# Mutating a minibinder against Fibrobacter catalase

The target is catalase from Fibrobacter, possibly a single domain of it.

Target sequence: MFHPIRHFITITKHRNEVVRLCFKAGIGFQGLFHDLSKYSPTEFIPGARYYSGKESPNNGERRDTGMSLAWMHHKGRNKHHFEFWYDYELATKKIVPMDMPDRYIKEMFCDRIAASKTYNKAGYTQRSPLEYLEKSTAREKMTENTYRKLLYLLRLLAEKGEKETLRFVRHCKVLPLAEIAPSTSP

Starting binder sequence: MSESEESEIELKIIRWQLENIIEELIEDEDIEISAEQVASFLDELVERFGPSGRRLARPFKKALERLVKR

Structure prediction before any mutation:
């Protein structure tokens, strides 16, 4: 039930891959700080308690307690998560997404590659992160700017592979916006 | 666990990661590192960890300088 060693190995292997990708993407020193909050007691203890090897332990925590305090702690400390970038819109008094800075979109891109490799294992392909984004509701949860920049990178990954895409990211000063087809949702 | 103990764990993780990756960084000609990136990293280490952060960077100084120069 409590799996501290397996959880530690899992989060550390993920972090290692993100750091490697970040260095190739030109943001390696930023990547060295990636996910350090996962080693804090607030995140590590639930991570070990709800570790399954099949899904995020945050889901186990949600099922058991009604929410994931580990996730709430994590998103508040990790700017590579689009969920960090929410703020009041003055005109409506609603909490809405804000644009992510490009350097954190780059880190989110690296994080999504690494997570996709972990989830898909031998089934991972260079299209896997794009396919995951396309099946998700992320378009509804990000600004158009953030979503289109992430989509551009994931399409480039699918088309040209990891090496060429990371080379592009390394030299890119302003991330381009993907062309978006009109919504097919009724 | 105290904030000091949390900082020690994070610092060990960063040092371990640098030790494991530094030779790969040297060998990969496609990786480009600027003096500004190194300076910002050192500033972040000191801001987050104080003098311990500065001590962390010391053993890697020559390797980081070589990466900047190529």
């Amino acid at each position: 039930m409590f799996h501290p060693i397996r959880h530690f190995i899992t989060i550390t292997k993920h972090r290692n891959e993100v750091v490697r990708l970040c260095f190739k993407a030109g943001i390696g020193f930023q990547g060295l700080f990636h996910d350090l909050s996962k080693y804090s007691p607030t995140e590590f203890i639930p991570g070990a308690r709800y570790y399954s090897g099949k899904e995020s332990p945050n889901n186990g925590e949600r099922r058991d307690t009604g929410m994931s305090l580990a996730w709430m702690h994590h998103k508040g400390r990790n700017k590579h998560h689009f969920e960090f970038w929410y703020d009041y819109e003055l005109a409506t008094k609603k909490i809405v997404p804000m644009d992510m800075p490009d350097r954190y979109i780059k880190e989110m891109f690296c994080d999504r590659i690494a997570a996709s490799k972990t989830y898909n294992k031998a089934g991972y392909t260079q299209r896997s992160p794009l396919e995951y984004l396309e099946k998700s509701t992320a378009r509804e949860k990000m600004t158009e700017n953030t979503y289109r920049k992430l989509l551009y990178l994931l399409r480039l990954l699918a088309e040209k592979g990891e090496k060429e895409t990371l080379r592009f990211v390394r030299h890119c000063k302003v991330l381009p916006l993907a062309e978006i087809a009109p919504s097919t949702s009724p | 666990m105290s904030e000091s103990e949390e900082s020690e764990i994070e610092l060990k993780i960063i040092r371990w990661q640098l030790e494991n990756i530094i030779e790969e960084l040297i060998e990969d000609e496609d990786i480009e590192i600027s003096a500004e990136q190194v300076a910002s990293f050192l500033d972040e280490l000191v801001e987050r960890f104080g003098p311990s952060g500065r001590r962390l960077a010391r053993p890697f100084k020559k390797a980081l300088e070589r990466l900047v120069k190529r």

All structures and outcomes described here come from computer predictions, not from laboratory measurements.

1. The binder mutations Q17M, E24W, E32K and R48E are together predicted to be severely damaging to the starting design, which remains the parent. The variant cannot be placed reliably on the target. In the parent, Gln17 lies against the target's Asn16, Val19 and Leu32, Glu24 grazes its Arg20, and Arg48 rests on its Phe33. Glu32 sits against target Arg170 and hydrogen-bonds to His171, so a lysine there may suffer charge repulsion.

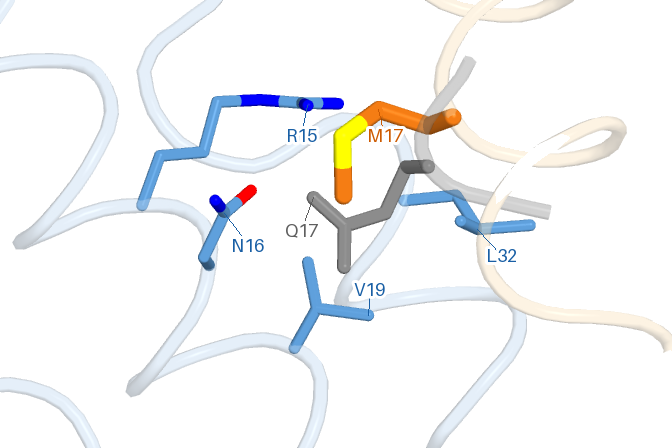
Q17M with target Arg15, Asn16, Val19 and Leu32, showing the old side chain in gray, the new one in orange and target residues in blue. Only one of the repeated predictions is pictured each time, with dashes for its possible hydrogen bonds; the text counts only contacts that most of the models share.

2. With F41E and L64F, the variant is a much poorer predicted binder and is dropped. Phe41, in the binder's second helix, covers the target's Phe29, Leu32 and Phe33, whereas Glu41 keeps only Phe29. In the third helix, Phe64 extends the reach of Leu64 from target Phe29 to Phe23 and Leu32. That gain probably cannot offset putting a charge, which is costly to strip of water, against a hydrophobic patch.

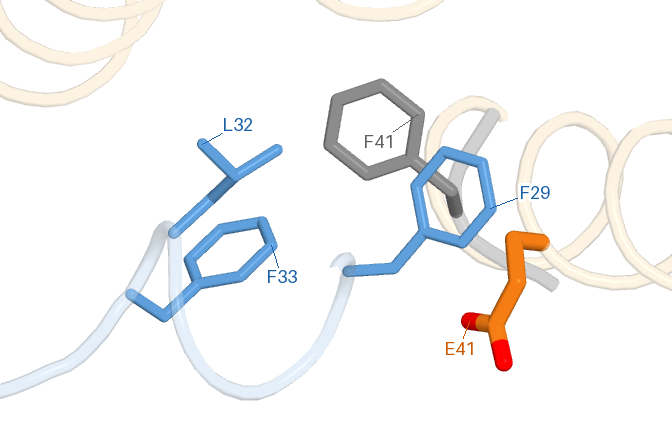
F41E with target Phe29, Leu32 and Phe33.

3. Combining L25E, D30Q, I31Y and L64K is predicted to be very damaging, and the parent stands. No dependable binding position emerges. The parent's Leu25 and Ile31 lean on target Phe23, its Leu64 touches Phe29, and its Asp30 forms a backbone hydrogen bond to Arg170. Replacing the leucines with charged residues plausibly spoils the nonpolar cover over those target rings.

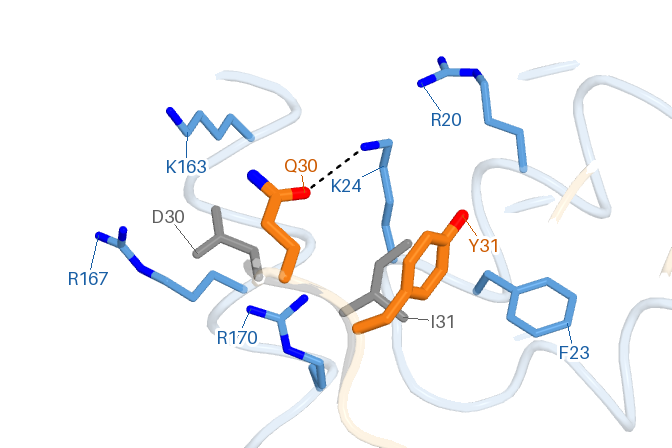
I31Y and D30Q with target Arg20, Phe23, Lys24, Lys163, Arg167 and Arg170.

4. E24K, D30W, Q37V and V38L yield a far poorer predicted binder, which is set aside. Its placement is uncertain, so only the old contacts offer clues. Binder Glu24 and Asp30 are acids near the target's Arg20 and Arg170, and the mutations remove both negative charges. Gln37 and Val38 both touch target Phe29, and valine cannot supply the side-chain hydrogen bond that Gln37 can make to the backbone of target Gly26.

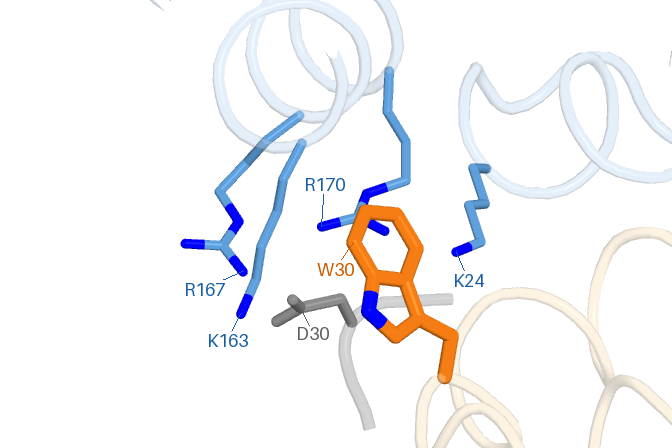
D30W with target Lys24, Lys163, Arg167 and Arg170.

5. The pair I13Q and I21D is predicted to be highly damaging, so neither is kept. The model finds no convincing way to dock the variant. Both isoleucines lie on the binder's first helix, Ile13 against the target's Leu36 and Tyr39, and Ile21 against its Val19, Arg20 and Phe23. Although an aspartate might pair with Arg20, the result suggests that this helix face needs its hydrophobic character.

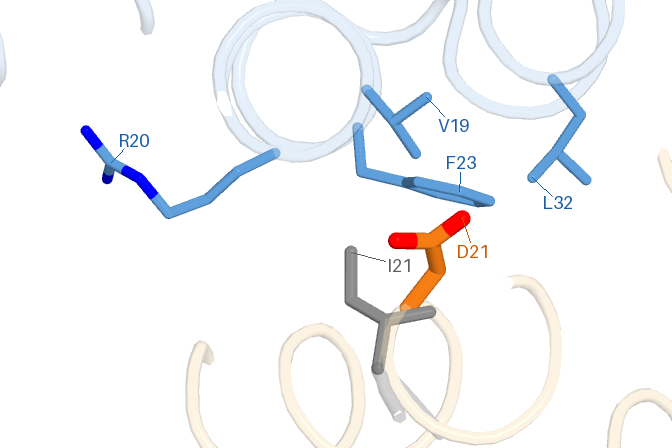
I21D with target Val19, Arg20, Phe23 and Leu32, with the variant overlaid on the parent's pose.

6. A variant carrying M1R, I31A, F41L and L45E is a much poorer predicted binder, and the parent is retained. The modelled complex is too uncertain to read. In the parent, Met1 touches target Pro41, Ile31 touches Phe23, and Phe41 and Leu45 share Phe33. Shrinking the side chains at 31 and 41 while adding a charge at 45 probably erodes the hydrophobic interface.

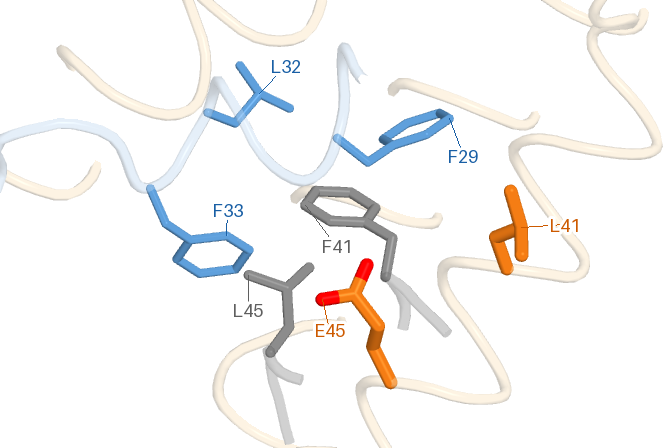
L45E and F41L with target Phe29, Leu32 and Phe33, with the variant superimposed on the parent's pose.

7. E6L and I33V are predicted to be tolerated, with no real gain, so the parent is unchanged. Near the start of the first helix, Leu6 touches target Ser40 where Glu6 touched Pro41. In the binder's loop, Val33 keeps target Phe29 but gives up Phe23. Valine is branched and nonpolar like isoleucine, which may explain why losing a carbon costs little.

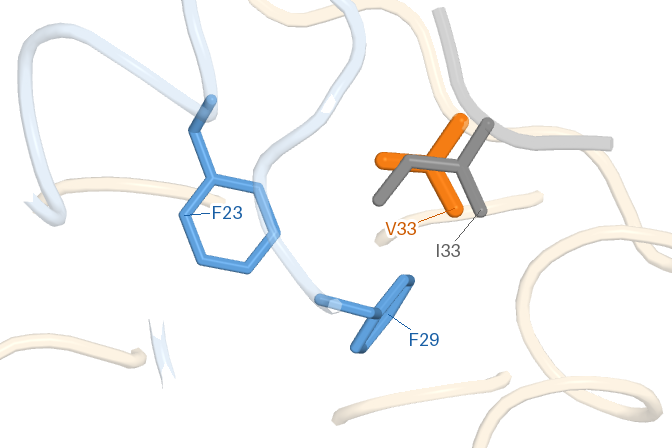
I33V with target Phe23 and Phe29.

8. Together, F49Y and P59R are predicted to be advantageous, and this variant becomes the parent. The contacts do not explain why. Binder Phe49 only brushes target Phe33, Tyr49 brushes Phe33 and Leu36, and neither residue at 59 has a lasting target contact. Binder Gln17 and Ile21 even lose some packing. Removing a proline may steady the third helix, but neither mutation is tested alone.

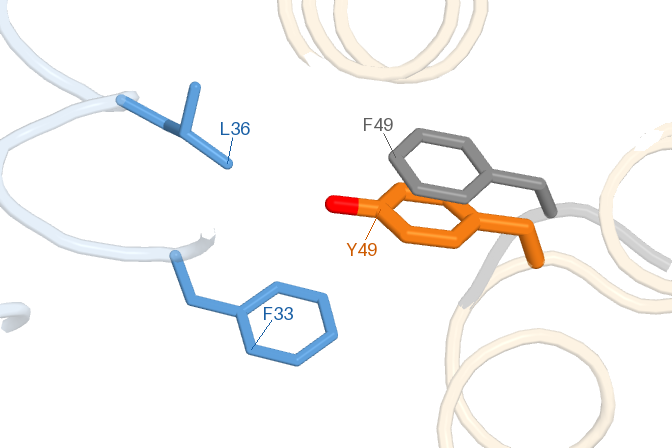
F49Y with target Phe33 and Leu36.

9. On the new parent, I21L and I33V are predicted to be neutral and are not adopted. Binder Leu21 lies against target Val19, whereas Ile21 in this parent lies against Phe23. Val33 holds both target Phe23 and Phe29, just as Ile33 does. These conservative swaps seem to exchange one hydrophobic fit for an equivalent one.

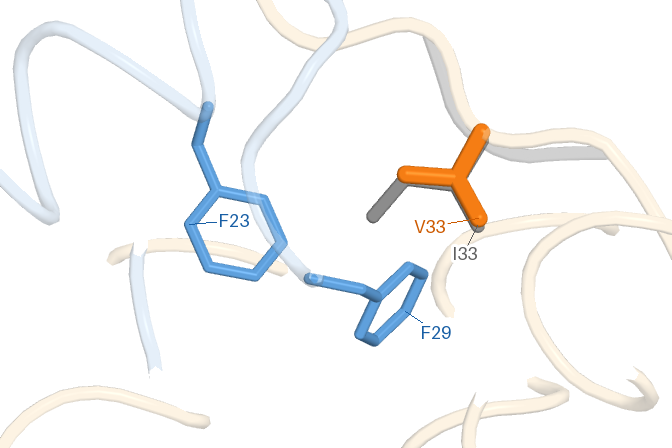
I33V beside the target's Phe23 and Phe29.

10. M1V, E6I, I14N and R48L make a far poorer predicted binder, and all are discarded. Binder Ile14 sits on the target's Phe33 and Leu36, but Asn14 hydrogen-bonds to Arg15 instead. Positions 1 and 6 leave target Pro41, and position 48 leaves Phe33. Binder Ile13 also loses Leu36, while Gln17 moves from Val19 and Leu32 to Thr12 and Arg15. The first helix appears to slip, with a polar contact substituting poorly for hydrophobic packing.

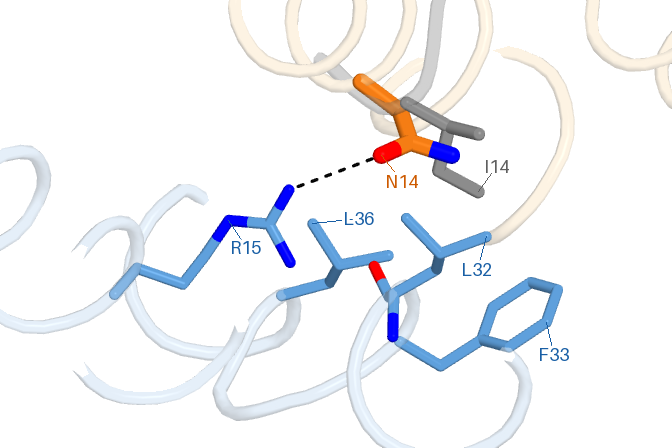
I14N with target Arg15, Leu32, Phe33 and Leu36.

11. Introducing Q37T with the reversion Y49F is predicted to be strongly damaging, so the parent keeps Gln37 and Tyr49. Binder Thr37 still touches target Phe29 but lacks the hydrogen bond to the Gly26 backbone, probably because it is too short. Phe49 keeps a light contact with target Phe33 and loses the one with Leu36. The missing hydrogen bond is the clearer change, though either mutation could contribute.

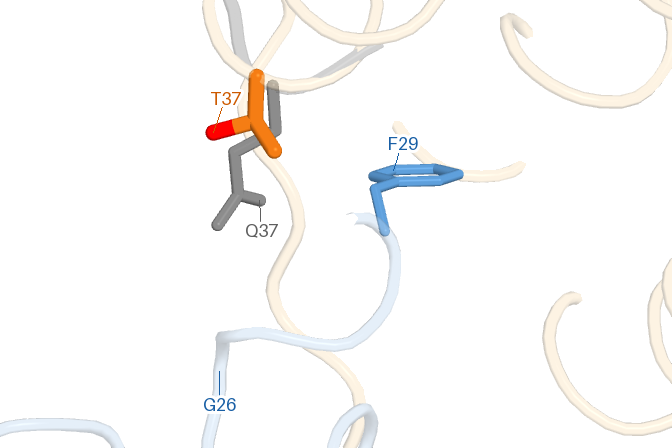
Q37T with target Gly26 and Phe29.

12. The set E6D, L18F, I31T and E32D gives a poorer predicted binder and is not kept. In this parent, loop residue Glu32 forms a salt bridge with target Arg170 and a hydrogen bond with His171. Asp32 has the same charge but reaches neither, suggesting that length matters. Thr31 retains target Phe23 but loses Lys24, Asp6 retains Ser40 but loses Pro41, and Phe18 only skims the Leu32 that Leu18 sits against.

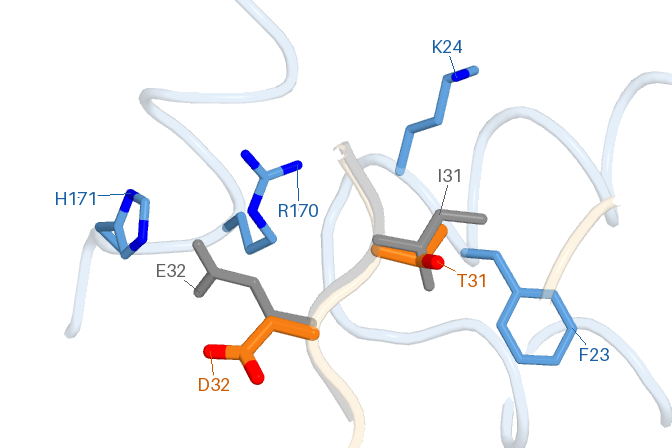
I31T and E32D with target Phe23, Lys24, Arg170 and His171.

13. Q37T, F60L, L64A and R66E are predicted to be damaging as a group, leaving the parent in place. Binder Thr37 again misses target Gly26 and now hardly meets Phe29, while Ala64 loses Phe29 altogether. Positions 60 and 66 have no consistent target contact before or after, so any effect is probably on the binder's fold. A new salt bridge from binder Asp30 to target Arg167 does not rescue the variant.

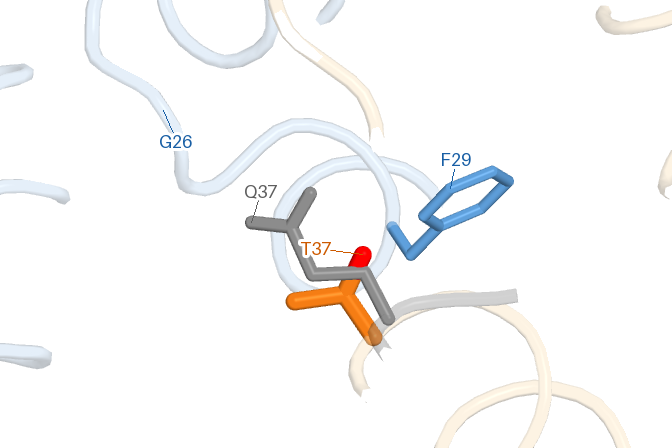
Q37T beside the target's Gly26 and Phe29.

14. A much poorer predicted binder results from L18F, D30W, E32Y and F41I, and it is rejected. Binder Ile41 keeps target Phe29 and Leu32 but not Phe33, and Phe18 stays on Leu32. Trp30 lies against target Lys163 and Arg167 without the old backbone hydrogen bond to Arg170. Tyr32 still meets Arg170 and His171 but cannot form a salt bridge, and binder Asp28 loses its bridge to target Lys24. Aromatic bulk seems a poor replacement for acids beside this basic surface.

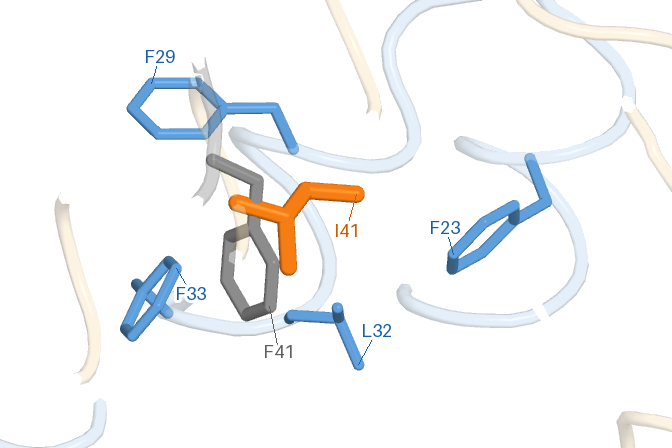
F41I with target Phe23, Phe29, Leu32 and Phe33.

15. L25P paired with L64F is predicted to be damaging, and the parent stays. Binder Pro25 loses the contact that Leu25 makes with target Phe23. Proline also lacks the backbone NH needed for helical hydrogen bonding, so it may distort the end of the first helix. Phe64 touches target Phe29 as Leu64 does, which makes the proline the likelier cause.

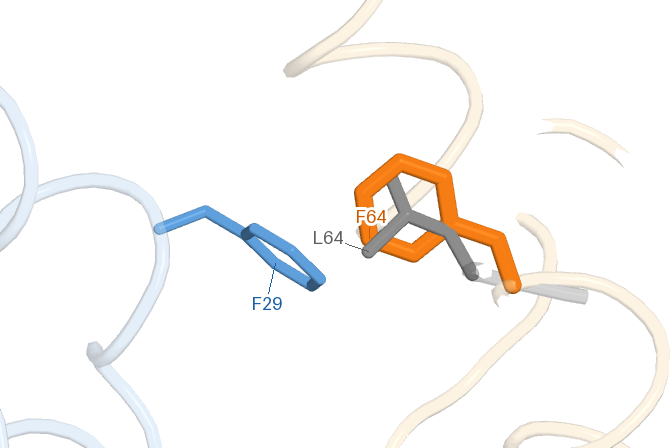
L64F with target Phe29.

16. With I9L, I21F, Q37N and R48K, the design is a poorer predicted binder and goes no further. Binder Leu9 settles more firmly on target Tyr39, and Lys48 preserves the contact with Phe33. Phe21 moves from target Phe23 to Asn16 and Val19, while binder Gln17 loses Val19, possibly through crowding. Asn37 keeps an amide yet misses the target's Gly26 backbone, again suggesting that glutamine's reach matters.

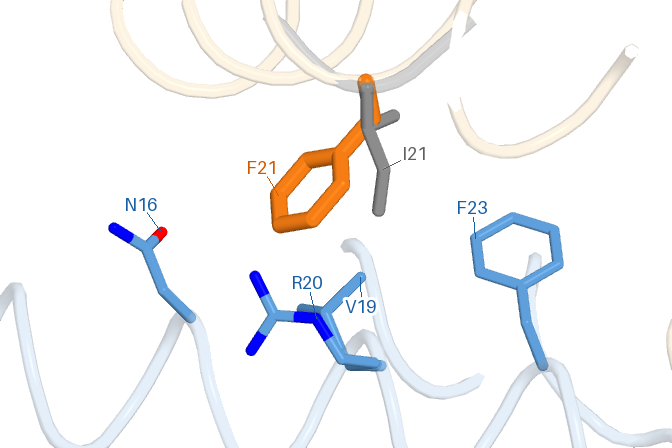
I21F with target Asn16, Val19, Arg20 and Phe23.

17. The combination Q17T, I21L, I31V and I33V is predicted to be advantageous and becomes the parent. Binder Thr17 keeps Gln17's hydrogen bond to target Arg15 and its packing with Val19 and Leu32, but drops the bond to Asn16. Leu21 shifts from target Phe23 to Asn16, Val19 and Arg20. Val31 releases Lys24, but both valines still cover Phe23, and Val33 keeps Phe29. Elsewhere, binder Ile9 gains target Tyr39, Ile13 gains Arg15, and Asp30 forms a salt bridge with Lys163. Smaller side chains may let the binder seat more closely. Since I21L with I33V is neutral on the same parent, the gain seems to require Q17T, I31V or both.

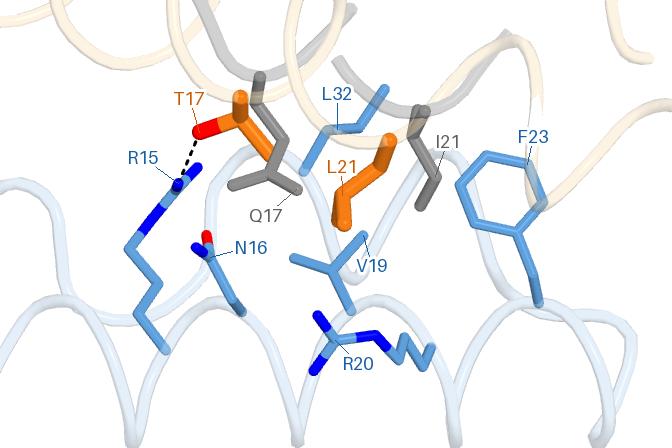
Q17T and I21L with target Arg15, Asn16, Val19, Arg20, Phe23 and Leu32.

18. E10L, E24Y, L45P and L67K produce a far poorer predicted binder, and none is carried forward. Binder Leu10 touches target Leu36 just as Glu10 does. Tyr24, however, forfeits Glu24's salt bridge to target Arg20, and Lys67 loses Leu67's faint contacts with Phe23 and Phe29. Pro45 leaves target Phe33 and may kink the second helix. Some packing gained along the first helix in variant 17 also disappears.

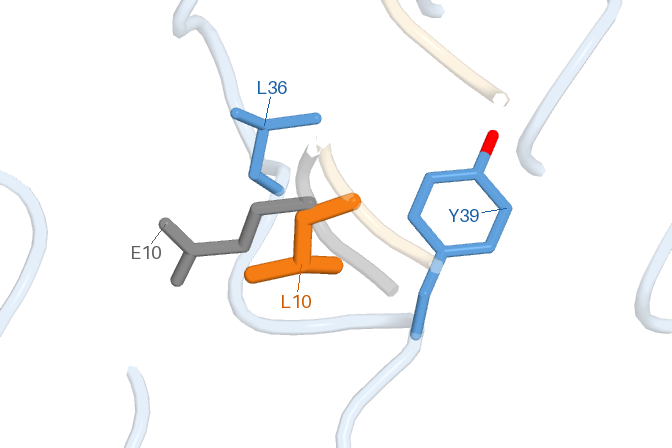
E10L with target Leu36 and Tyr39.

The best design overall is variant 17, a better predicted binder than the starting design, with a confidently modelled interface. It carries Q17T, I21L, I31V, I33V, F49Y and P59R.

Final binder sequence: MSESEESEIELKIIRWTLENLIEELIEDEDVEVSAEQVASFLDELVERYGPSGRRLARRFKKALERLVKR

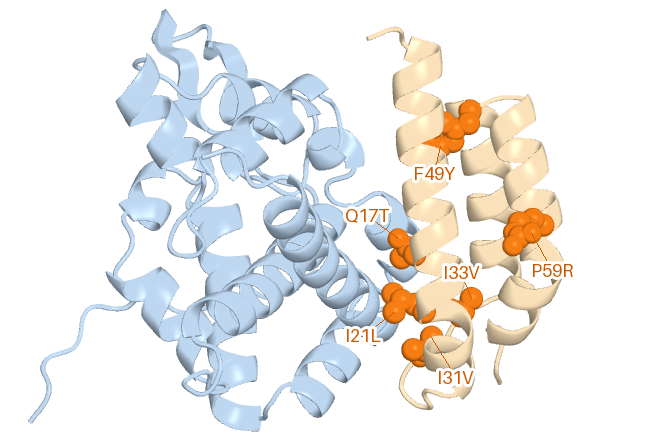
The whole final complex, with the target in pale blue, the binder in pale orange and the side chains that differ from the start as orange spheres.

The predictions favor a binder that covers the target's hydrophobic helical surface with nonpolar side chains. Binder Ile13 and Ile14 cover target Leu36, Leu18 and Leu21 meet Leu32 and Val19, and Leu25 and the valines at 31 and 33 surround Phe23. Val38, Phe41, Leu45 and Leu64 complete the cover over target Phe29 and Phe33, with the large ring of Phe41 apparently hard to replace. Compact threonine suits position 17, and Tyr49 with Arg59 is favored as a pair.

At the edges, the predictions favor polar groups with the right charge and reach. Binder Glu24, Asp28, Asp30 and Glu32 pair with target Arg20, Lys24, Lys163 and Arg170, respectively, and Gln37 reaches the backbone of target Gly26. The models argue against charged or polar replacements for the hydrophobic anchors, prolines within helices, loss of these acids, and shorter side chains at 32 and 37. Because every variant combines mutations, each single-position preference remains an inference.